Antibody Fv variants against ferredoxin

The target is ferredoxin, whose residues carry no prefix below: MATIKHNEKEEQVDDGSNIKAACEALGVPFGCRSGYCGTCKITILSGSENLSPLTPEEDDMGRDLQHRLACQCKISKGIVEIKIDA

The starting Fv, with heavy (H:) and light (L:) chains each numbered sequentially, is the first template: VH: EVKLEESGGGLVQPGRSMKLSCVASGFTFSKYPMNWVRQSPEKGLEWIAQIESEILDYETYYSDSVKGRFTISRDDSKSSVYLQMKNLRSEDMGIYYCTWESSRSTNWGQGTSVTVSS VL: DVVMTQTPLSLPVSLGDQASISCRSSQSLLYPDGINLLHWYLQKPGQSPKLLIHRASNRQSGVPDRFSGSGSGTDFTLKISRVEAEDLGVYFCSQIGKDSDTFGGGTKLELK

Folding the sequences together gives this model.
């Protein structure tokens, strides 16, 4: 089980799974499902090495490993702490 | 050059099944979601289904009009996306396109025609 | 589902005319960073739709500058400053949503 943290809240995610439902439960807004809108922007405070590589959509949006689109991420394991940018 | 080539359409009786295929080239197929969109004179363009890439666990989405009857799938080793259509109805008749969406572009195949007639 | 309403359904023109096509959405398509997820397509007879304008105002490569898109939120406009014969066909707007994509009903640009 992997963990996404926002402030004092946590959500569990199966290893290797996308983080959309967990991030939504933590308050990350989602406006589209494919990374085109920029609504799901998050800052990775720690644990970025546990997230999947940047997608082409994230490259196009000028993202980097610390500034992700939650709809474009999988978590392999461990703990990732986020800050909601929206 | 992006190419999307649909196949598998034709004449089918109501209540029967049909499987559409689409072969893609000209982009890194495995990194992108793929979609099916249909066009009929009565309803115009309708988005039907999407399948996400491996990065997003191949998650699938369906319009309400086809949920439970249609299944989208993909085979990244063949750069192919499929639409399995079961229990076809007359309202499913139309031209079916596979589409590729990136943040700056949407590409459509030529379409494959599905006729549902007794 | 987000409902997309296009007007007019048919737009008769003479070559060289200016044309204006409206698309209205039932929900705002304006996202953070000023992004409007509204696309415009042209479908010529016997062809599949081709993307003309993405994100409300950005012309695709190869699309002439006589095409322009504008609008924000729920109201969007596609303008053609000087209609040419190759511009005839059906224009569609579309939106990409959280749960589904939807299209407008189309506007047929045709000769008077």
């Amino acid at each position: 089980m992997a963990t996404i943290k926002h402030n004092e809240k946590e959500e569990q995610v199966d290893d290797g799974s996308n983080i959309k439902a967990a991030c939504e439960a933590l308050g990350v807004p989602f406006g589209c499902r494919s990374g085109y809108c920029g609504t799901c922007k998050i800052t990775i405070l720690s644990g970025s090495e546990n997230l999947s590589p940047l997608t082409p959509e994230e490259d196009d949006m000028g993202r980097d490993l610390q500034h992700r689109l939650a709809c474009q991420c999988k978590i392999s394991k461990g703990i990732v702490e986020i800050k909601i940018d929206a | 050059e992006v190419k999307l080539e649909e196949s598998g359409g034709g004449l089918v009786q109501p209540g029967r099944s049909m499987k559409l295929s689409c072969v893609a080239s000209g982009f890194t197929f495995s990194k992108y979601p793929m979609n099916w969109v249909r066009q009929s004179p009565e309803k115009g363009l309708e988005w039907i289904a999407q399948i996400e890439s491996e990065i997003l666990d191949y998650e699938t989405y369906y319009s309400d009009s086809v949920k439970g009857r249609f299944t989208i799938s993909r085979d990244d080793s063949k750069s192919s996306v499929y639409l399995q259509m079961k229990n076809l109805r007359s309202e499913d008749m139309g031209i079916y396109y596979c589409t590729w969406e990136s943040s700056r572009s949407t590409n459509w195949g030529q379409g494959t025609s599905v006729t549902v007639s007794s | 589902d987000v409902v997309m309403t296009q007007t007019p359904l048919s737009l008769p023109v003479s070559l060289g005319d200016q044309a204006s096509i409206s698309c209205r959405s039932s929900q705002s398509l304006l996202y953070p960073d000023g992004i409007n997820l509204l696309h415009w397509y042209l479908q010529k007879p016997g062809q599949s739709p081709k993307l003309l304008i993405h994100r409300a105002s950005n012309r695709q490569s190869g699309v002439p500058d006589r095409f322009s898109g504008s609008g924000s939120g729920t109201d969007f406009t596609l303008k053609i400053s000087r209609v040419e014969a190759e511009d005839l066909g059906v224009y569609f707007c579309s939106q990409i949503g959280k749960d589904s994509d939807t299209f407008g009903g189309g506007t047929k640009l045709e000769l008077k």

All structures and binding outcomes here are predictions, with no measured affinities behind them.

The first variant is H:I55R + L:K98S. H:Ile55 in CDR-H2 rests on Thr55, while L:Lys98 in CDR-L3 forms a salt bridge with Glu24 and lies against Phe30. The predicted effect is neutral, and the template stays. The arginine keeps Thr55 and hydrogen-bonds to Gln72, and the serine makes a backbone bond with Gly31, perhaps offsetting the lost salt bridge.

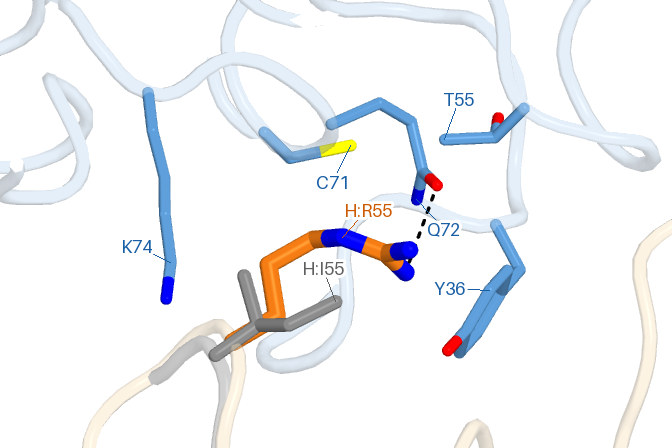
H:I55R near Thr55, Gln72 and Lys74, with the old binder laid onto the new pose, the old side chain gray, the new one orange and target residues blue. Each close-up shows one of several predicted models, with close polar atoms joined by dashes; the discussion ignores those that don't recur across predictions.

H:Y32F + H:Q50E changes a CDR-H1 tyrosine lying on Pro56 and a CDR-H2 glutamine hydrogen-bonded to Arg33 and Ser34. Predicted affinity is about the same. The phenylalanine covers Pro56 and Glu57, suggesting that the hydroxyl is dispensable, and the glutamate trades the hydrogen bonds for a salt bridge with Arg33.

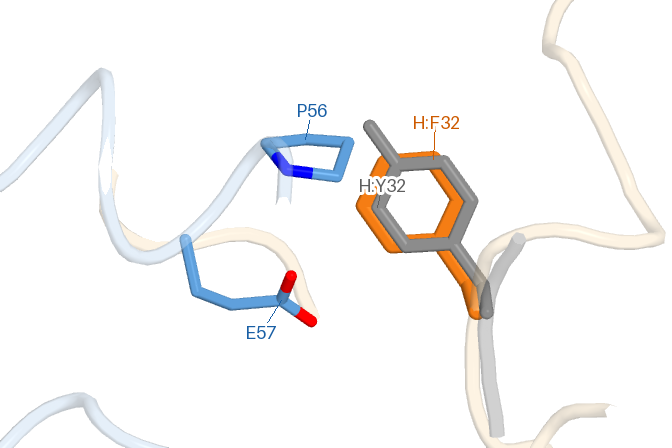
H:Y32F beside Pro56 and Glu57.

In H:Y32M + H:E52Q + L:G97V, the tyrosine on Pro56 changes along with H:Glu52 of CDR-H2, which grazes Lys20, Arg33 and Ser34, and L:Gly97 of CDR-L3, whose backbone bonds to Arg33. The variant is level by the score. Methionine still covers Pro56, the glutamine only brushes Arg33, and the valine makes no lasting contact. Links to Gly31 and Glu24 also disappear, at little apparent cost.

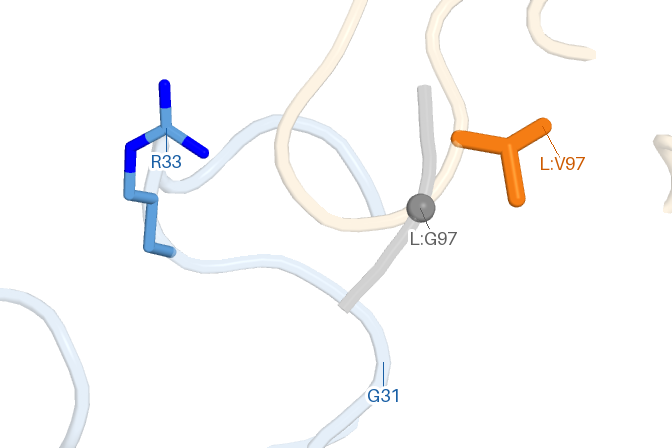
L:G97V with Gly31 and Arg33.

H:Q50W + L:K98Y puts aromatic rings in place of the glutamine bonded to Arg33 and Ser34 and the lysine paired with Glu24. Little change in affinity is expected. The pose shifts, with the tryptophan against Arg33 and Ser34 and the tyrosine hardly engaged. New contacts from L:Asp99 to Arg33 may compensate for those lost.

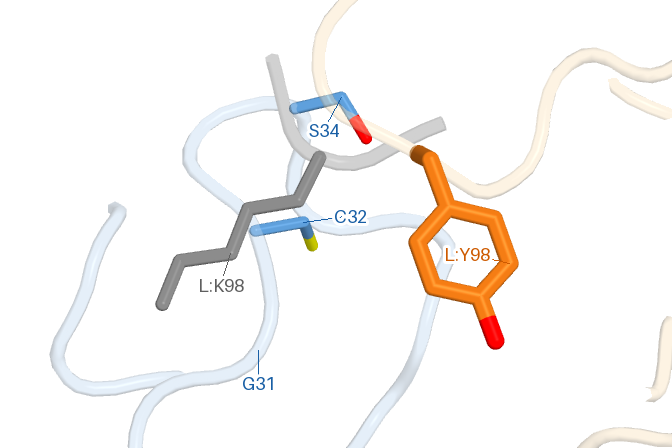
L:K98Y near Gly31, Cys32 and Ser34, with the old binder laid onto the new pose.

Next comes H:P33E + H:L56F + H:S102G. H:Pro33 in CDR-H1 skims Tyr36 and Glu57, H:Leu56 in CDR-H2 sits against Gln72, and H:Ser102 in CDR-H3 just reaches Tyr36. The predicted effect is strongly negative. No reliable pose emerges, so an acid near Glu57, a bulky ring and a looser loop are all possible causes.

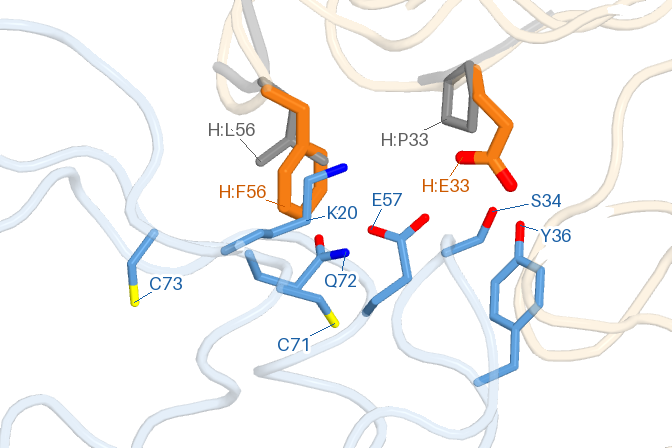
H:L56F and H:P33E amid Tyr36, Glu57 and Gln72, with the variant laid onto the earlier design's pose.

H:P33W + L:S100Q replaces the same proline and a CDR-L3 serine at the fringe of Arg33. The predicted effect is negligible. The tryptophan lies on Ser34 and Tyr36 and hydrogen-bonds to Glu57, so a large residue evidently fits. The glutamine finds no partner, and light-chain losses at Gly31 and Arg33 may cancel any gain.

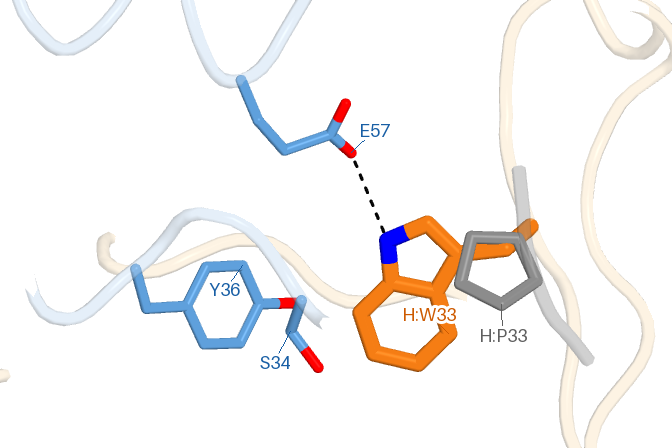
H:P33W with Ser34, Tyr36 and Glu57.

H:I55E + L:D33Q alters the isoleucine on Thr55 and a CDR-L1 aspartate in marginal contact with Lys41. It is expected to reduce affinity. The pose is too uncertain to explain why, though another carboxylate in the already acidic CDR-H2 could be unfavorable.

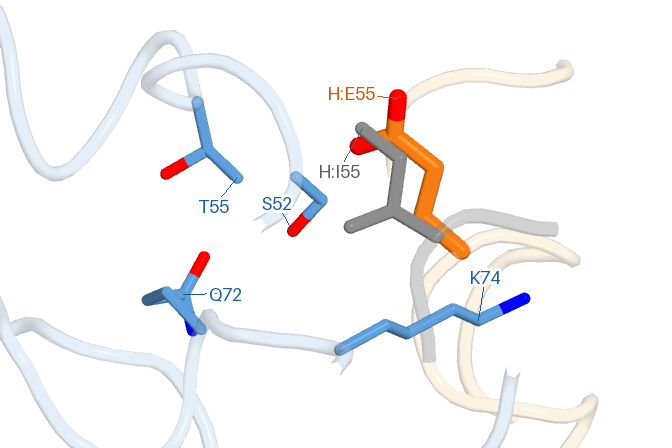
H:I55E near Thr55, Gln72 and Lys74.

H:E52D + L:Y31F + L:K98G shortens the glutamate near Arg33, removes the lysine paired with Glu24, and changes a CDR-L1 tyrosine that bonds to the Gly31 backbone and touches Thr39. Predicted affinity holds steady. The phenylalanine settles on Cys37, while the aspartate and glycine contribute little contact. Arg33 loses its bonds to L:Gly97 and L:Asp101 but gains the L:Asp99 backbone, suggesting that its partners can be exchanged.

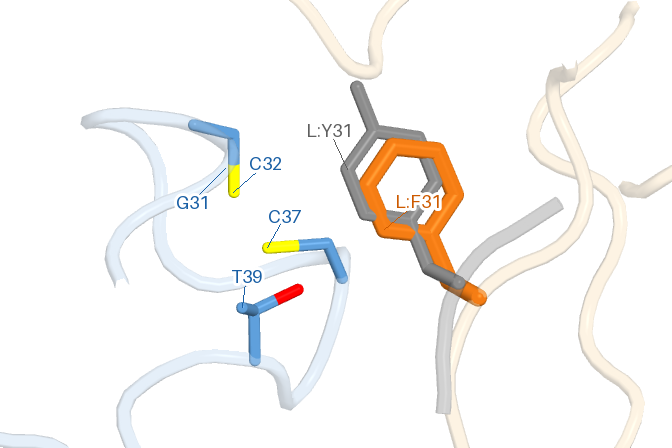
L:Y31F with Gly31, Cys37 and Thr39.

L:P32Y + L:G97D replaces a CDR-L1 proline resting on Thr39 and the glycine bonded to Arg33. This variant is inferior by the score. The tyrosine spreads over Gly38, Thr39, Lys41 and Ala86, and the aspartate keeps the backbone bond, although H:Glu54 loses its bond to Lys74. Broader contact does not help here, possibly because the proline shapes its loop.

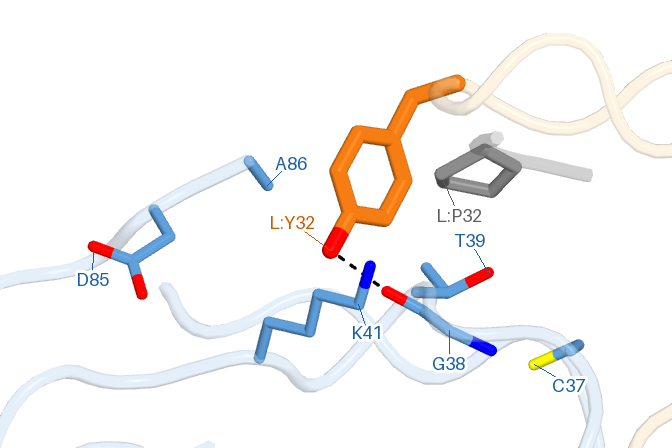
L:P32Y against Gly38, Thr39, Lys41 and Ala86.

H:D57S + L:G97L changes that glycine again, plus a CDR-H2 aspartate that hydrogen-bonds to Asn18 and forms a salt bridge with Lys74. The predicted effect is again neutral. In a shifted pose, the serine bonds to Lys74 and the leucine skims Gly31 and Cys32. A small polar residue seems sufficient at H:57.

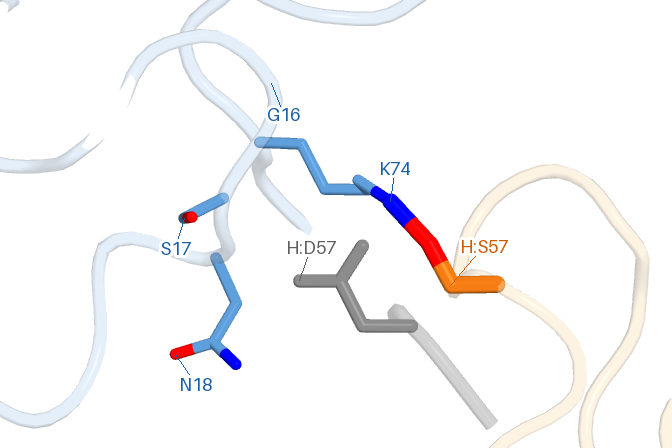
H:D57S near Asn18 and Lys74.

H:L56Y + H:D57E enlarges both the leucine on Gln72 and the aspartate between Asn18 and Lys74. Predicted affinity is much lower. There is no dependable pose to inspect. Both variants with a ring at H:56 fare badly, which hints at limited room, but neither isolates that mutation.

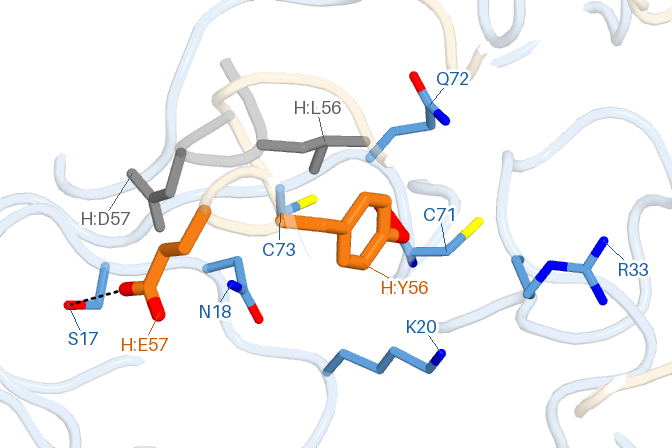
H:L56Y and H:D57E near Asn18, Lys20 and Gln72.

H:K31E + H:S53N reverses the charge of a CDR-H1 lysine lying on Pro56 and replaces a CDR-H2 serine with no stable target contact. The pair is expected to enhance affinity greatly and becomes the template. The glutamate still lies on Pro56, and the asparagine stays unengaged, so their own contacts do not explain the gain. Elsewhere, H:Glu54 takes over the Lys74 salt bridge from H:Asp57, H:Ile55 leaves Thr55 and bonds to Asn18 through its backbone, and the H:Ser103 backbone bonds to Glu57. The loops may simply seat better.

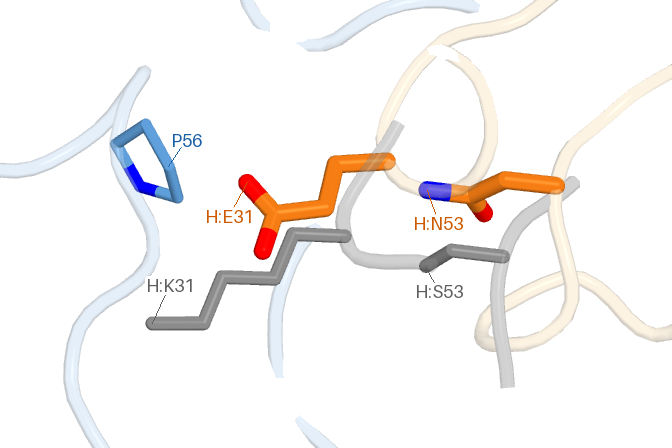
H:K31E and H:S53N, with Pro56.

On this template, H:I55T + L:Y31F changes an isoleucine now against Gln72 and Lys74 and the tyrosine on Gly31 and Thr39. The predicted effect is negative. The phenylalanine preserves both contacts, while the threonine keeps Lys74 and the Asn18 backbone bond but loses Gln72. Since an earlier variant tolerates L:Y31F, the smaller side chain at H:55 is the likelier cause, though this is unproven.

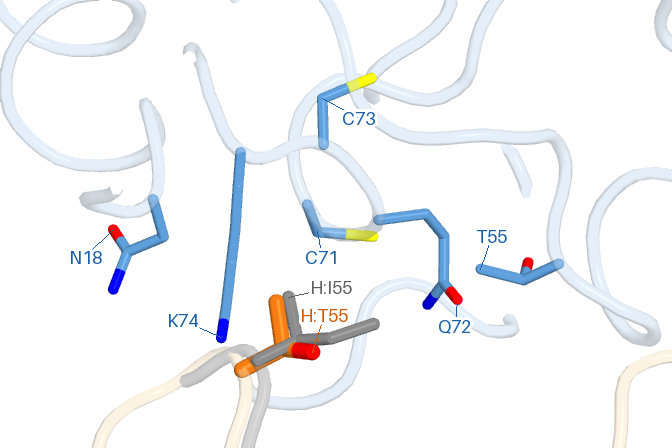
H:I55T among Asn18, Gln72 and Lys74.

H:E52Q + L:L37I + L:I96T alters the glutamate grazing Arg33, a CDR-L1 leucine on Gly31 and Cys37, and a CDR-L3 isoleucine on Cys32. The variant is superior by the score, and all three mutations enter the template. H:Gln52 and H:Gln50 now hydrogen-bond to the Arg33 backbone, L:Ile37 and L:Arg55 lie against Tyr36, and L:Thr96 only brushes Ser34. A closer fit around Arg33 and Tyr36 is a plausible reason. No single mutation earns the credit, and H:E52Q also appears in an earlier neutral variant.

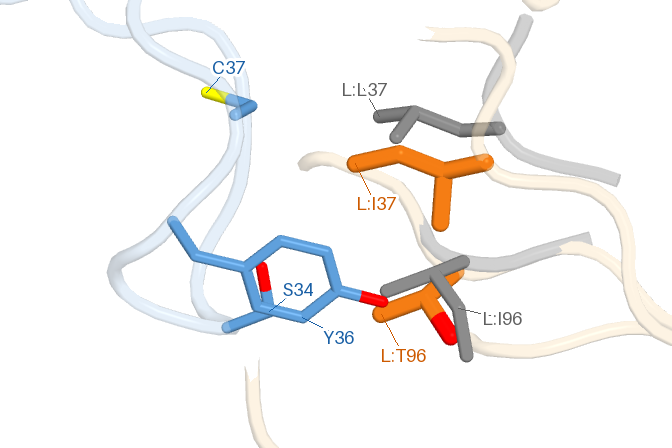
L:L37I and L:I96T near Ser34, Tyr36 and Cys37, with the old binder laid onto the new pose.

H:Y32V + L:R55T shrinks the tyrosine, now resting on Glu57, and the CDR-L2 arginine on Tyr36. Predicted affinity is far lower, so the template stands. The valine has no lasting contact, the threonine scarcely reaches Tyr36, and H:Ser103 loses Met61. Short, branched side chains probably cannot span these gaps, whereas phenylalanine and methionine at H:32 do reach the target.

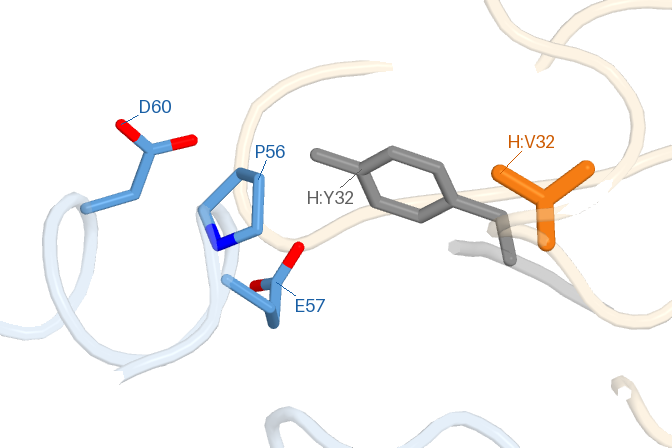
H:Y32V near Pro56, Glu57 and Asp60.

H:R104K + L:I35P + L:S100D changes a CDR-H3 arginine salt-bridged to Asp60, a CDR-L1 isoleucine skimming Tyr36, Cys37 and Met61, and the serine near Arg33. It is inferior by the score and is not kept. The lysine touches Asp60 without a salt bridge, the proline stays peripheral, and L:Pro32 loses Gly38 and Thr39. These losses seem to outweigh the aspartate's new salt bridge with Arg33.

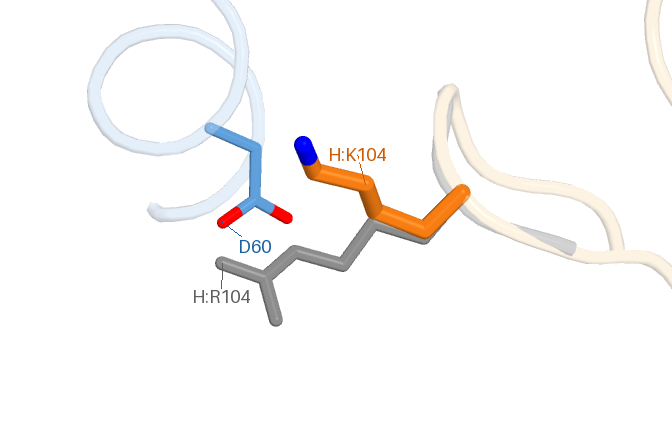
H:R104K beside Asp60.

The best design carries H:K31E + H:E52Q + H:S53N + L:L37I + L:I96T, with a confidently modelled interface and much higher predicted affinity than the start: VH: EVKLEESGGGLVQPGRSMKLSCVASGFTFSEYPMNWVRQSPEKGLEWIAQIQNEILDYETYYSDSVKGRFTISRDDSKSSVYLQMKNLRSEDMGIYYCTWESSRSTNWGQGTSVTVSS VL: DVVMTQTPLSLPVSLGDQASISCRSSQSLLYPDGINILHWYLQKPGQSPKLLIHRASNRQSGVPDRFSGSGSGTDFTLKISRVEAEDLGVYFCSQTGKDSDTFGGGTKLELK

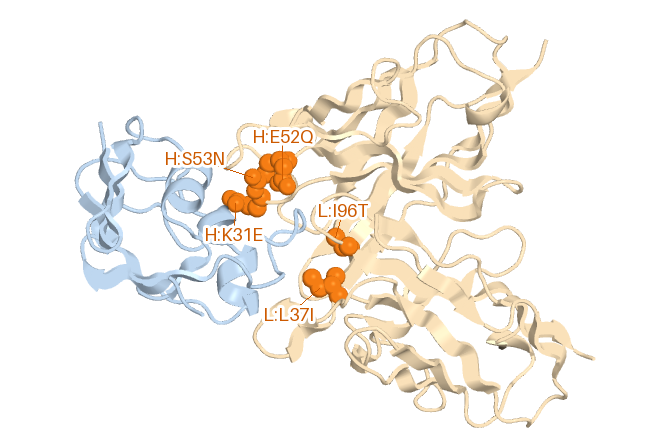
The final complex, with the target pale blue, the binder pale orange and side chains that differ from the start as orange spheres.

The predictions favor a binder that encloses the target loop from Gly31 to Thr39. Arg33 takes hydrogen bonds from glutamines at H:50 and H:52 and from the CDR-L3 backbone. Tyr36 is held by L:Ile37 and the long L:Arg55, with hydrogen bonds from H:Glu101 and L:His39. The Pro56 to Met61 stretch suits a sizeable residue at H:32, a hydrogen-bonding serine at H:103 and arginine at H:104. Acids at H:54 and L:33 meet Lys74 and Lys41, and H:55 appears to need enough bulk to cover Gln72. H:Glu31 and H:Asn53 are best kept together, while L:98 tolerates varied side chains in the starting design.

On the evidence of combined mutations, the predictions argue against rings at H:56, glutamate or threonine at H:55, shortening H:32 and L:55 together, and disturbing CDR-L1 around L:Pro32. An added contact or salt bridge does not by itself raise predicted affinity.